Interviewer: A phenylalanine in a loop of 4-hydroxybenzoyl-CoA thioesterase sits against the sheet of a 93-residue minibinder.

The target sequence is: MNDTPTLLTASADIEVPFHDVDAMNVCWHGHYLKYFEIGRAALLREFDYDYREMQASGYLWPVVEAHLKYVRPAVYGQKLEVRAQLLEHENRLKIGYEIFDRASATRLTKGYTIQVAVSAATQELQFVSPPVVFEKLERAWAR

The starting binder is: DDENRVTDVVAKSAILDGNRLTLTLELRAANGSVVEEVTFGHFPRNLRPGFQKINRFYQSFDTVVAVRWTVIEIDGADVLIRARVVPDDDDDN

What surrounds that ring?

Designer: It is target F127, met by binder L27, E36, V38, F57 and Q59. Binder Y58 and F61 cover a hydrophobic patch around target V64 and V116, while polar side chains engage the target's E90–R92 loop. Every structure and binding effect here is predicted by computation, not measured.

Interviewer: How does the candidate V35L/G41D/R45Q fare?

Designer: It is computed to be unfavorable, so the start remains the incumbent. In the third strand, L35 loses a faint touch on target F127, while D41 settles against target F134. Loop residue 45 trades target M1 for a hydrogen bond to T6. Binder F57 also leaves target V128, but no single edit can be blamed.

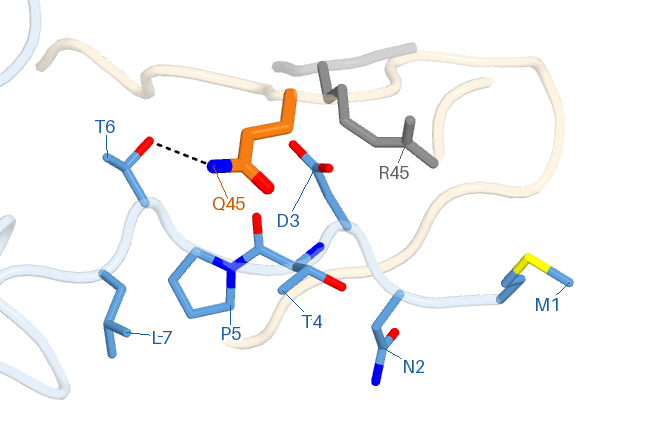
R45Q beside target M1 through L7, with the old side chain gray, the new one orange and target residues blue. The close-ups each come from a single predicted structure, whose polar contacts are dashed; the discussion ignores those that don't recur across predictions.

Interviewer: What about E36A/K53Q/Y58F?

Designer: That is computed to be strongly unfavorable, with no reliable placement of the binder. In the incumbent, E36 touches target F127, while fourth-strand K53 pairs with target E90 and Y58 hydrogen-bonds to target E65 and R92. Removing the lysine's charge and the tyrosine's hydroxyl may undo that polar anchoring.

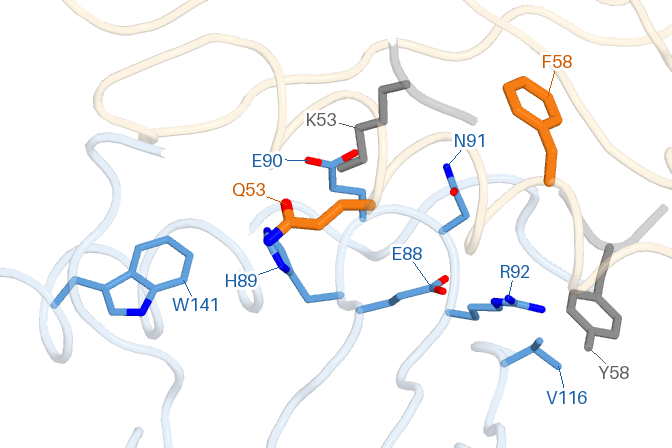
Y58F and K53Q laid onto the incumbent's pose, near target E90, N91 and R92.

Interviewer: And R45E/Q59H/F61Y?

Designer: The set is computed to be unfavorable. E45 reaches target D3 and T4, and H59 stays on target F127. Loop residue Y61 keeps target V64 and L125 but loses V116 and V118, perhaps because a hydroxyl suits that greasy patch poorly. In the binder's tail, D91 loses its salt bridges while D92 gains one with target K94.

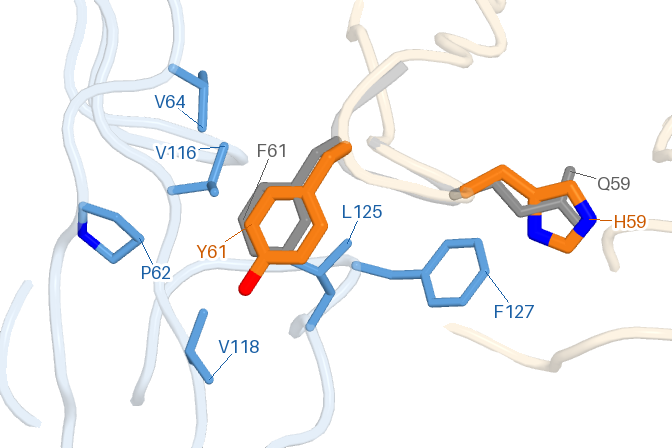
F61Y and Q59H with target V64, V116, V118, L125 and F127.

Interviewer: What does F43Y/Y58E do?

Designer: It is computed to be very unfavorable, leaving the binding mode uncertain. Loop residue F43 normally lies against target F134, E138 and W141, and the edit adds a hydroxyl there. Glutamate at 58 removes a ring from the hydrophobic patch and could repel target E65.

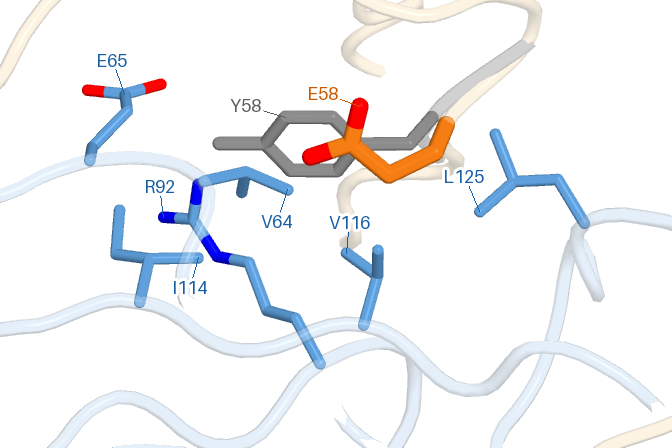
Y58E superimposed on the incumbent's pose, among target V64, E65, R92 and I114.

Interviewer: How about R45N/D90E?

Designer: This pair is computed to be favorable and enters the incumbent. N45 gives up target M1 and only grazes D3, T4 and P5. The binder's own E90, in its tail, finds no steady partner. Binder D91 moves away from target E88, possibly easing repulsion, but also loses its bridge to R92. The contacts don't clearly explain the gain.

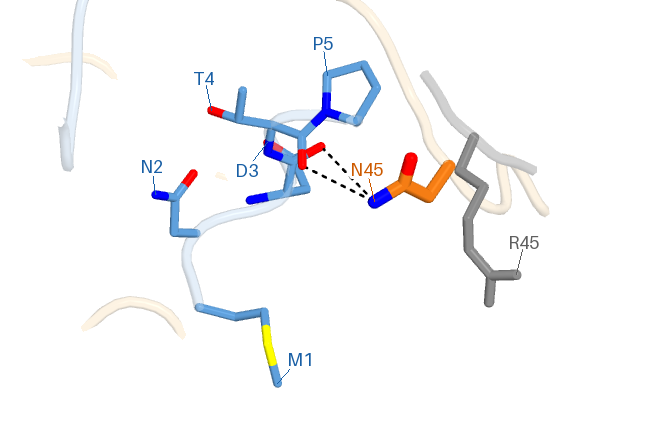
R45N beside target M1 through P5.

Interviewer: What comes of G41Q/D92E?

Designer: The effect is computed to be roughly neutral, so neither edit is kept. Q41 rests on target F134, which glycine hardly reached, and E92 in the tail remains unengaged. Binder F40 and F57 gain packing, perhaps offset by binder E90 approaching the like-charged target E88.

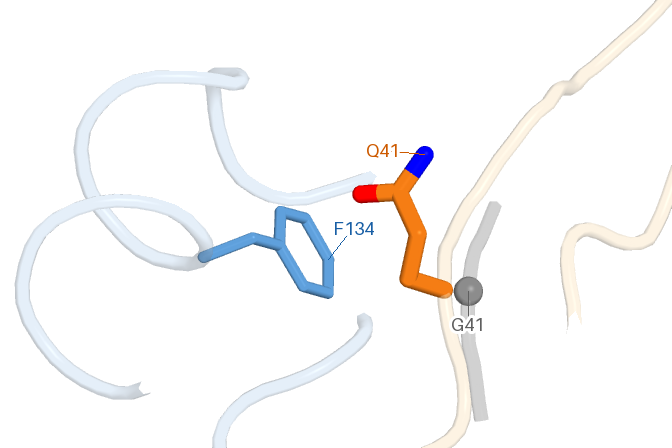
G41Q with target F134.

Interviewer: And R56L/F57S/Q59T, along the fourth strand?

Designer: These are computed to be heavily unfavorable, and no dependable complex emerges. In the incumbent, R56 lies along target R92 and makes a backbone hydrogen bond to N91, while F57 and Q59 meet target F127. Serine removes an aromatic surface, a plausible cost, though the other edits may contribute.

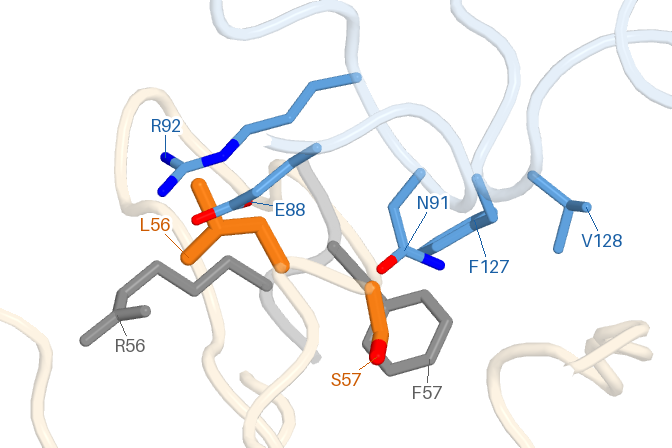
R56L and F57S laid onto the incumbent's pose, near target N91, R92 and F127.

Interviewer: Where does K12L/G41P/H42S land?

Designer: It is computed to be favorable and becomes the incumbent. First-strand position 12 has no steady target contact either way. P41 now packs against target F134, and S42 preserves the histidine's hydrogen bond to target E90. Aspartate and glutamine at 41 also reached F134 without an overall gain, so any benefit from proline may lie in its rigidity. Binder E90 also gains a bridge to target R92, although near acidic E65 and E88.

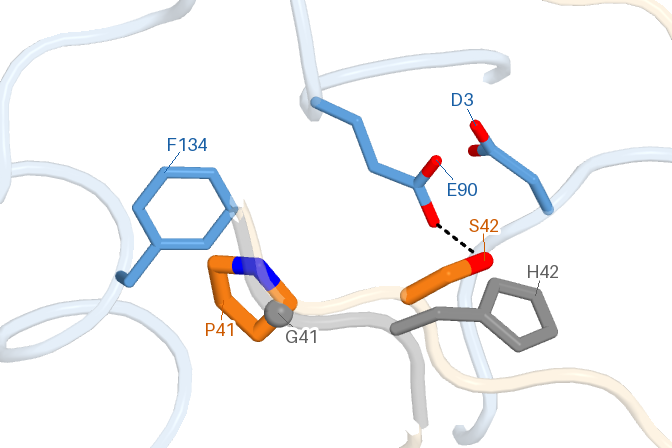
H42S and G41P with target D3, E90 and F134.

Interviewer: What about R20Y/F40R/E90L?

Designer: That candidate is computed to be strongly unfavorable. Second-strand Y20 replaces a salt bridge to target E138 with a hydrogen bond and packing. R40 gains a bridge to target E90 but puts charge beside nonpolar V128. Binder L90 loses the tail's bridges to target R92 and K94. Those costs may outweigh the new pairing.

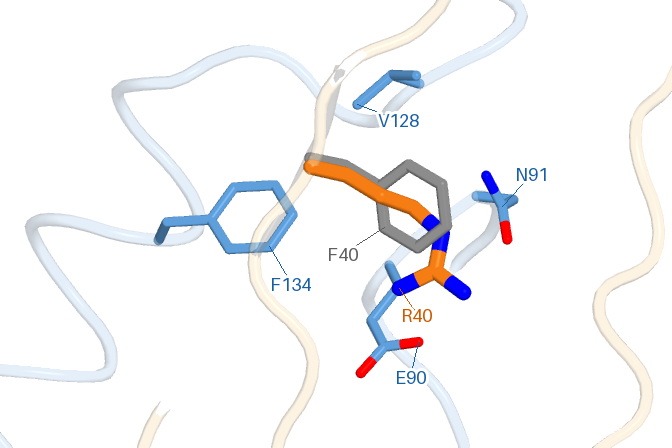
F40R among target E90, N91, V128 and F134.

Interviewer: And R56Q/S60F?

Designer: By a wide margin, it is computed to be unfavorable, with no trustworthy pose. R56 packs against target R92 despite their matching charges, and glutamine may supply less of that surface. Fourth-strand S60 only brushes target L125, where a phenylalanine might crowd the interface.

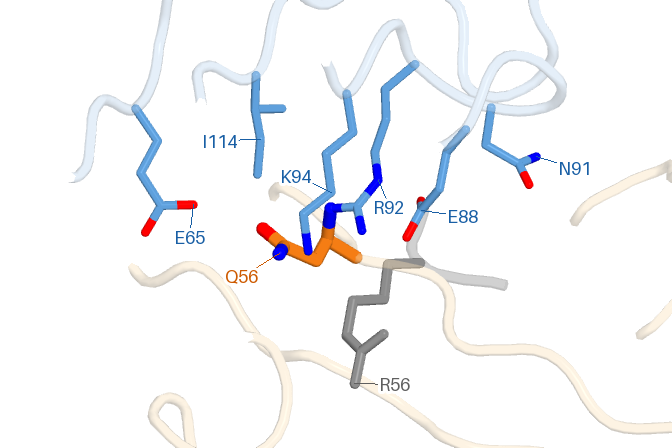
R56Q near target E88, N91 and R92.

Interviewer: How does E36K/F43R/F57L compare?

Designer: It is computed to be sharply unfavorable, and the binder's position is unresolved. E36 and F57 both border target F127, so the edits reverse a charge and remove a ring around one residue. F43, which now meets target P5, E138 and W141, also loses its ring. The effects cannot be separated.

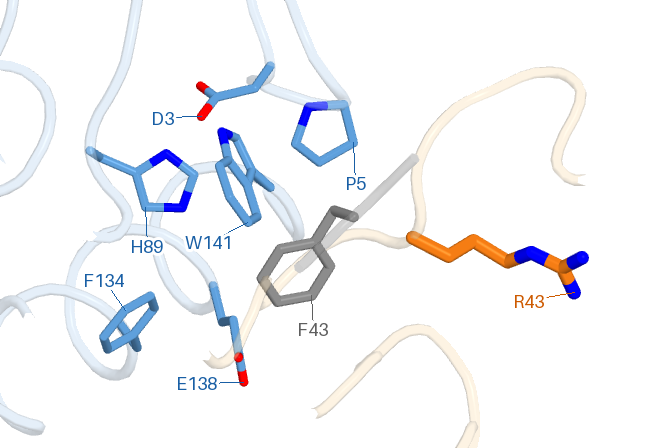
F43R placed on the incumbent's pose, beside target P5, E138 and W141.

Interviewer: What happens with F43R/Y58F/F61L?

Designer: The combination is computed to be very unfavorable, again without a credible pose. Alongside the change at 43, F58 lacks the hydroxyl for bonding to target E65 and R92, and L61 offers less surface to the target's valines. Weakening both residues on that patch may be too much.

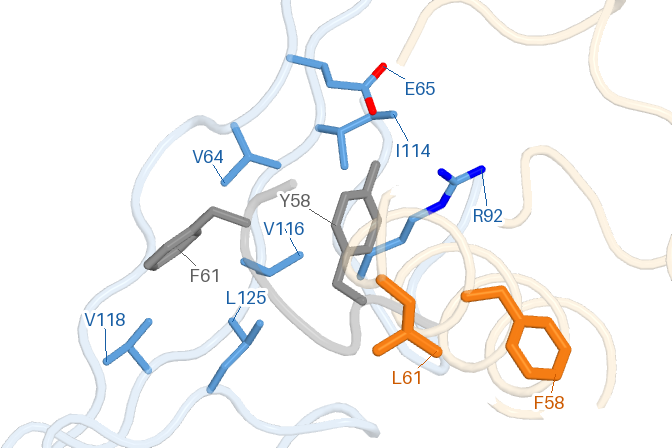
Y58F and F61L laid onto the incumbent's pose, with target V64, E65, V116 and L125.

Interviewer: And N31D/F43R/Y58R?

Designer: This is computed to be favorable, and all three edits join the incumbent. Loop position 31 stays off the interface. R43 keeps contact with target W141, reaches T6 and forms a salt bridge with E138. R58 still covers target V64 and V116 and now bridges to E65, though it sits near positive R92 and binder F61 loses some packing. Arginine may suit both sites because its hydrocarbon stem can pack while its tip meets an acid. Evidently F43R alone doesn't doom a candidate.

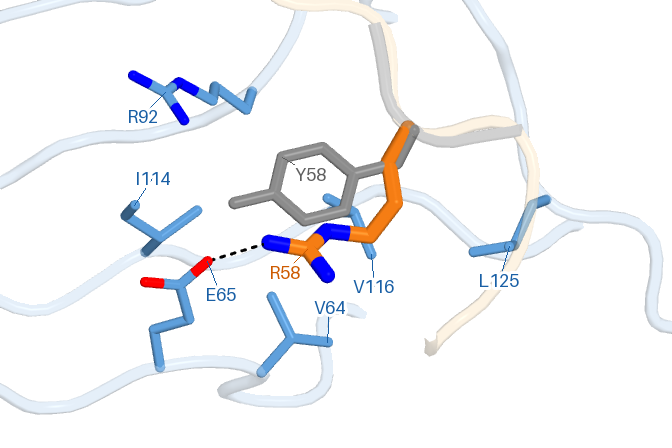
Y58R among target V64, E65, R92 and V116.

Interviewer: What of R43Y/N45Q/N55S?

Designer: Together they are computed to be strongly unfavorable. Y43 hydrogen-bonds to target E138 but cannot pair charges with it, and Q45 moves from target P5 to T4. Fourth-strand S55 loses the asparagine's hydrogen bonds to target E90 and N91, probably for lack of reach.

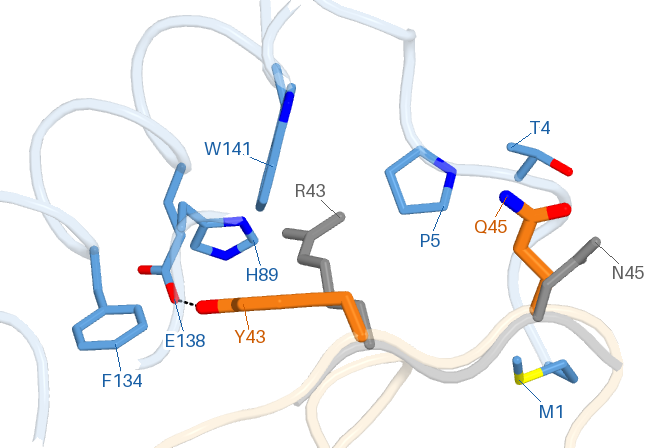
R43Y and N45Q with target T4, P5, E138 and W141.

Interviewer: How about T39W/S42R/R56Q?

Designer: That is computed to be heavily unfavorable, and the binder shifts. Third-strand W39 reaches target F134, while R42 abandons target E90 for T6 and W141. Q56 stays on target R92 but loses the backbone bond to N91. Binder V38 leaves target F127 and V128, and binder R43 loses its salt bridge, suggesting that the new contacts displace more useful ones.

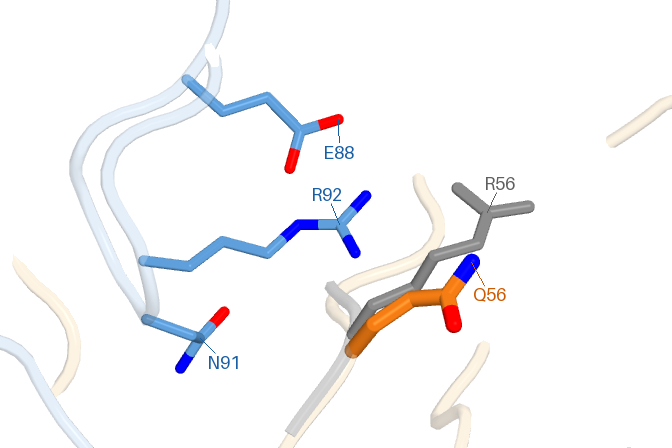
R56Q beside target E88, N91 and R92.

Interviewer: And R20Y/V38F/F40L?

Designer: It is computed to be unfavorable, so the incumbent stands. Y20 hydrogen-bonds to target E138, which R20 now scarcely reaches. Third-strand F38 and L40 keep their predecessors' partners, but binder Q59 loses target F127. Redistributing bulk may spoil the fit, though the contacts leave that uncertain.

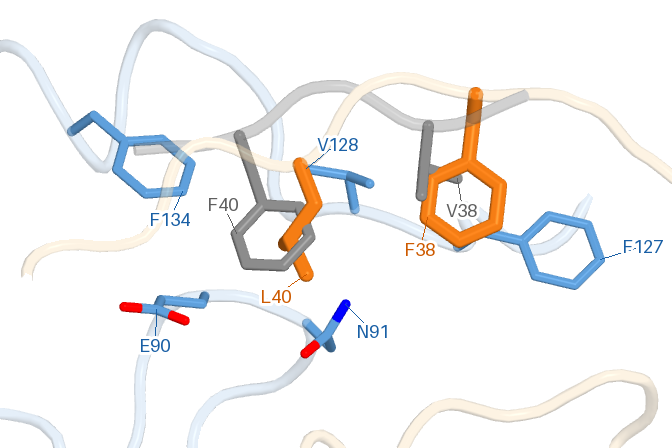
F40L and V38F with target E90, F127 and V128.

Interviewer: Which design comes out best?

Designer: The one carrying K12L/N31D/G41P/H42S/F43R/R45N/Y58R/D90E, computed to be far more favorable than the start, with a confidently predicted interface.

Its sequence is: DDENRVTDVVALSAILDGNRLTLTLELRAADGSVVEEVTFPSRPNNLRPGFQKINRFRQSFDTVVAVRWTVIEIDGADVLIRARVVPDDEDDN

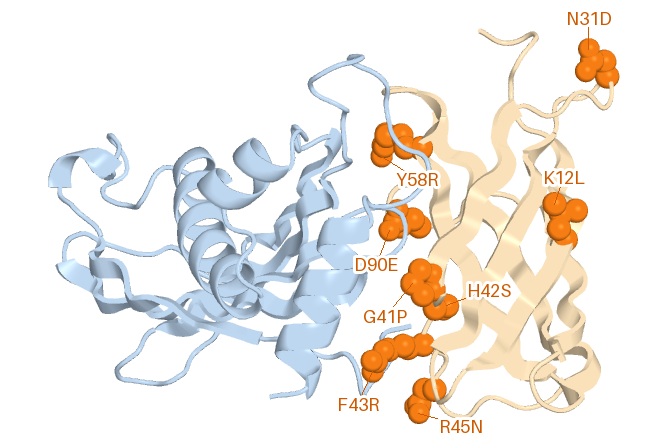
The final complex, with the target pale blue, the binder pale orange and side chains differing from the start as orange spheres.

Interviewer: What does this target want from a binder?

Designer: The predictions favor close nonpolar packing around target F127 and V128 from binder L27, V38, F40 and F57, with F61 on target V64 and L125. They favor polar partners for the target's E90–R92 loop: binder S42, K53, N55 and R56. Long positive side chains at binder 43 and 58 suit target E138 and E65, while an acidic tail meets target R92 and K94.

They disfavor candidates that replace R56, remove the rings at 57 or 61, shorten N55, or put phenylalanine or glutamate at 58. Because those edits come in groups, each is a caution rather than an isolated cause.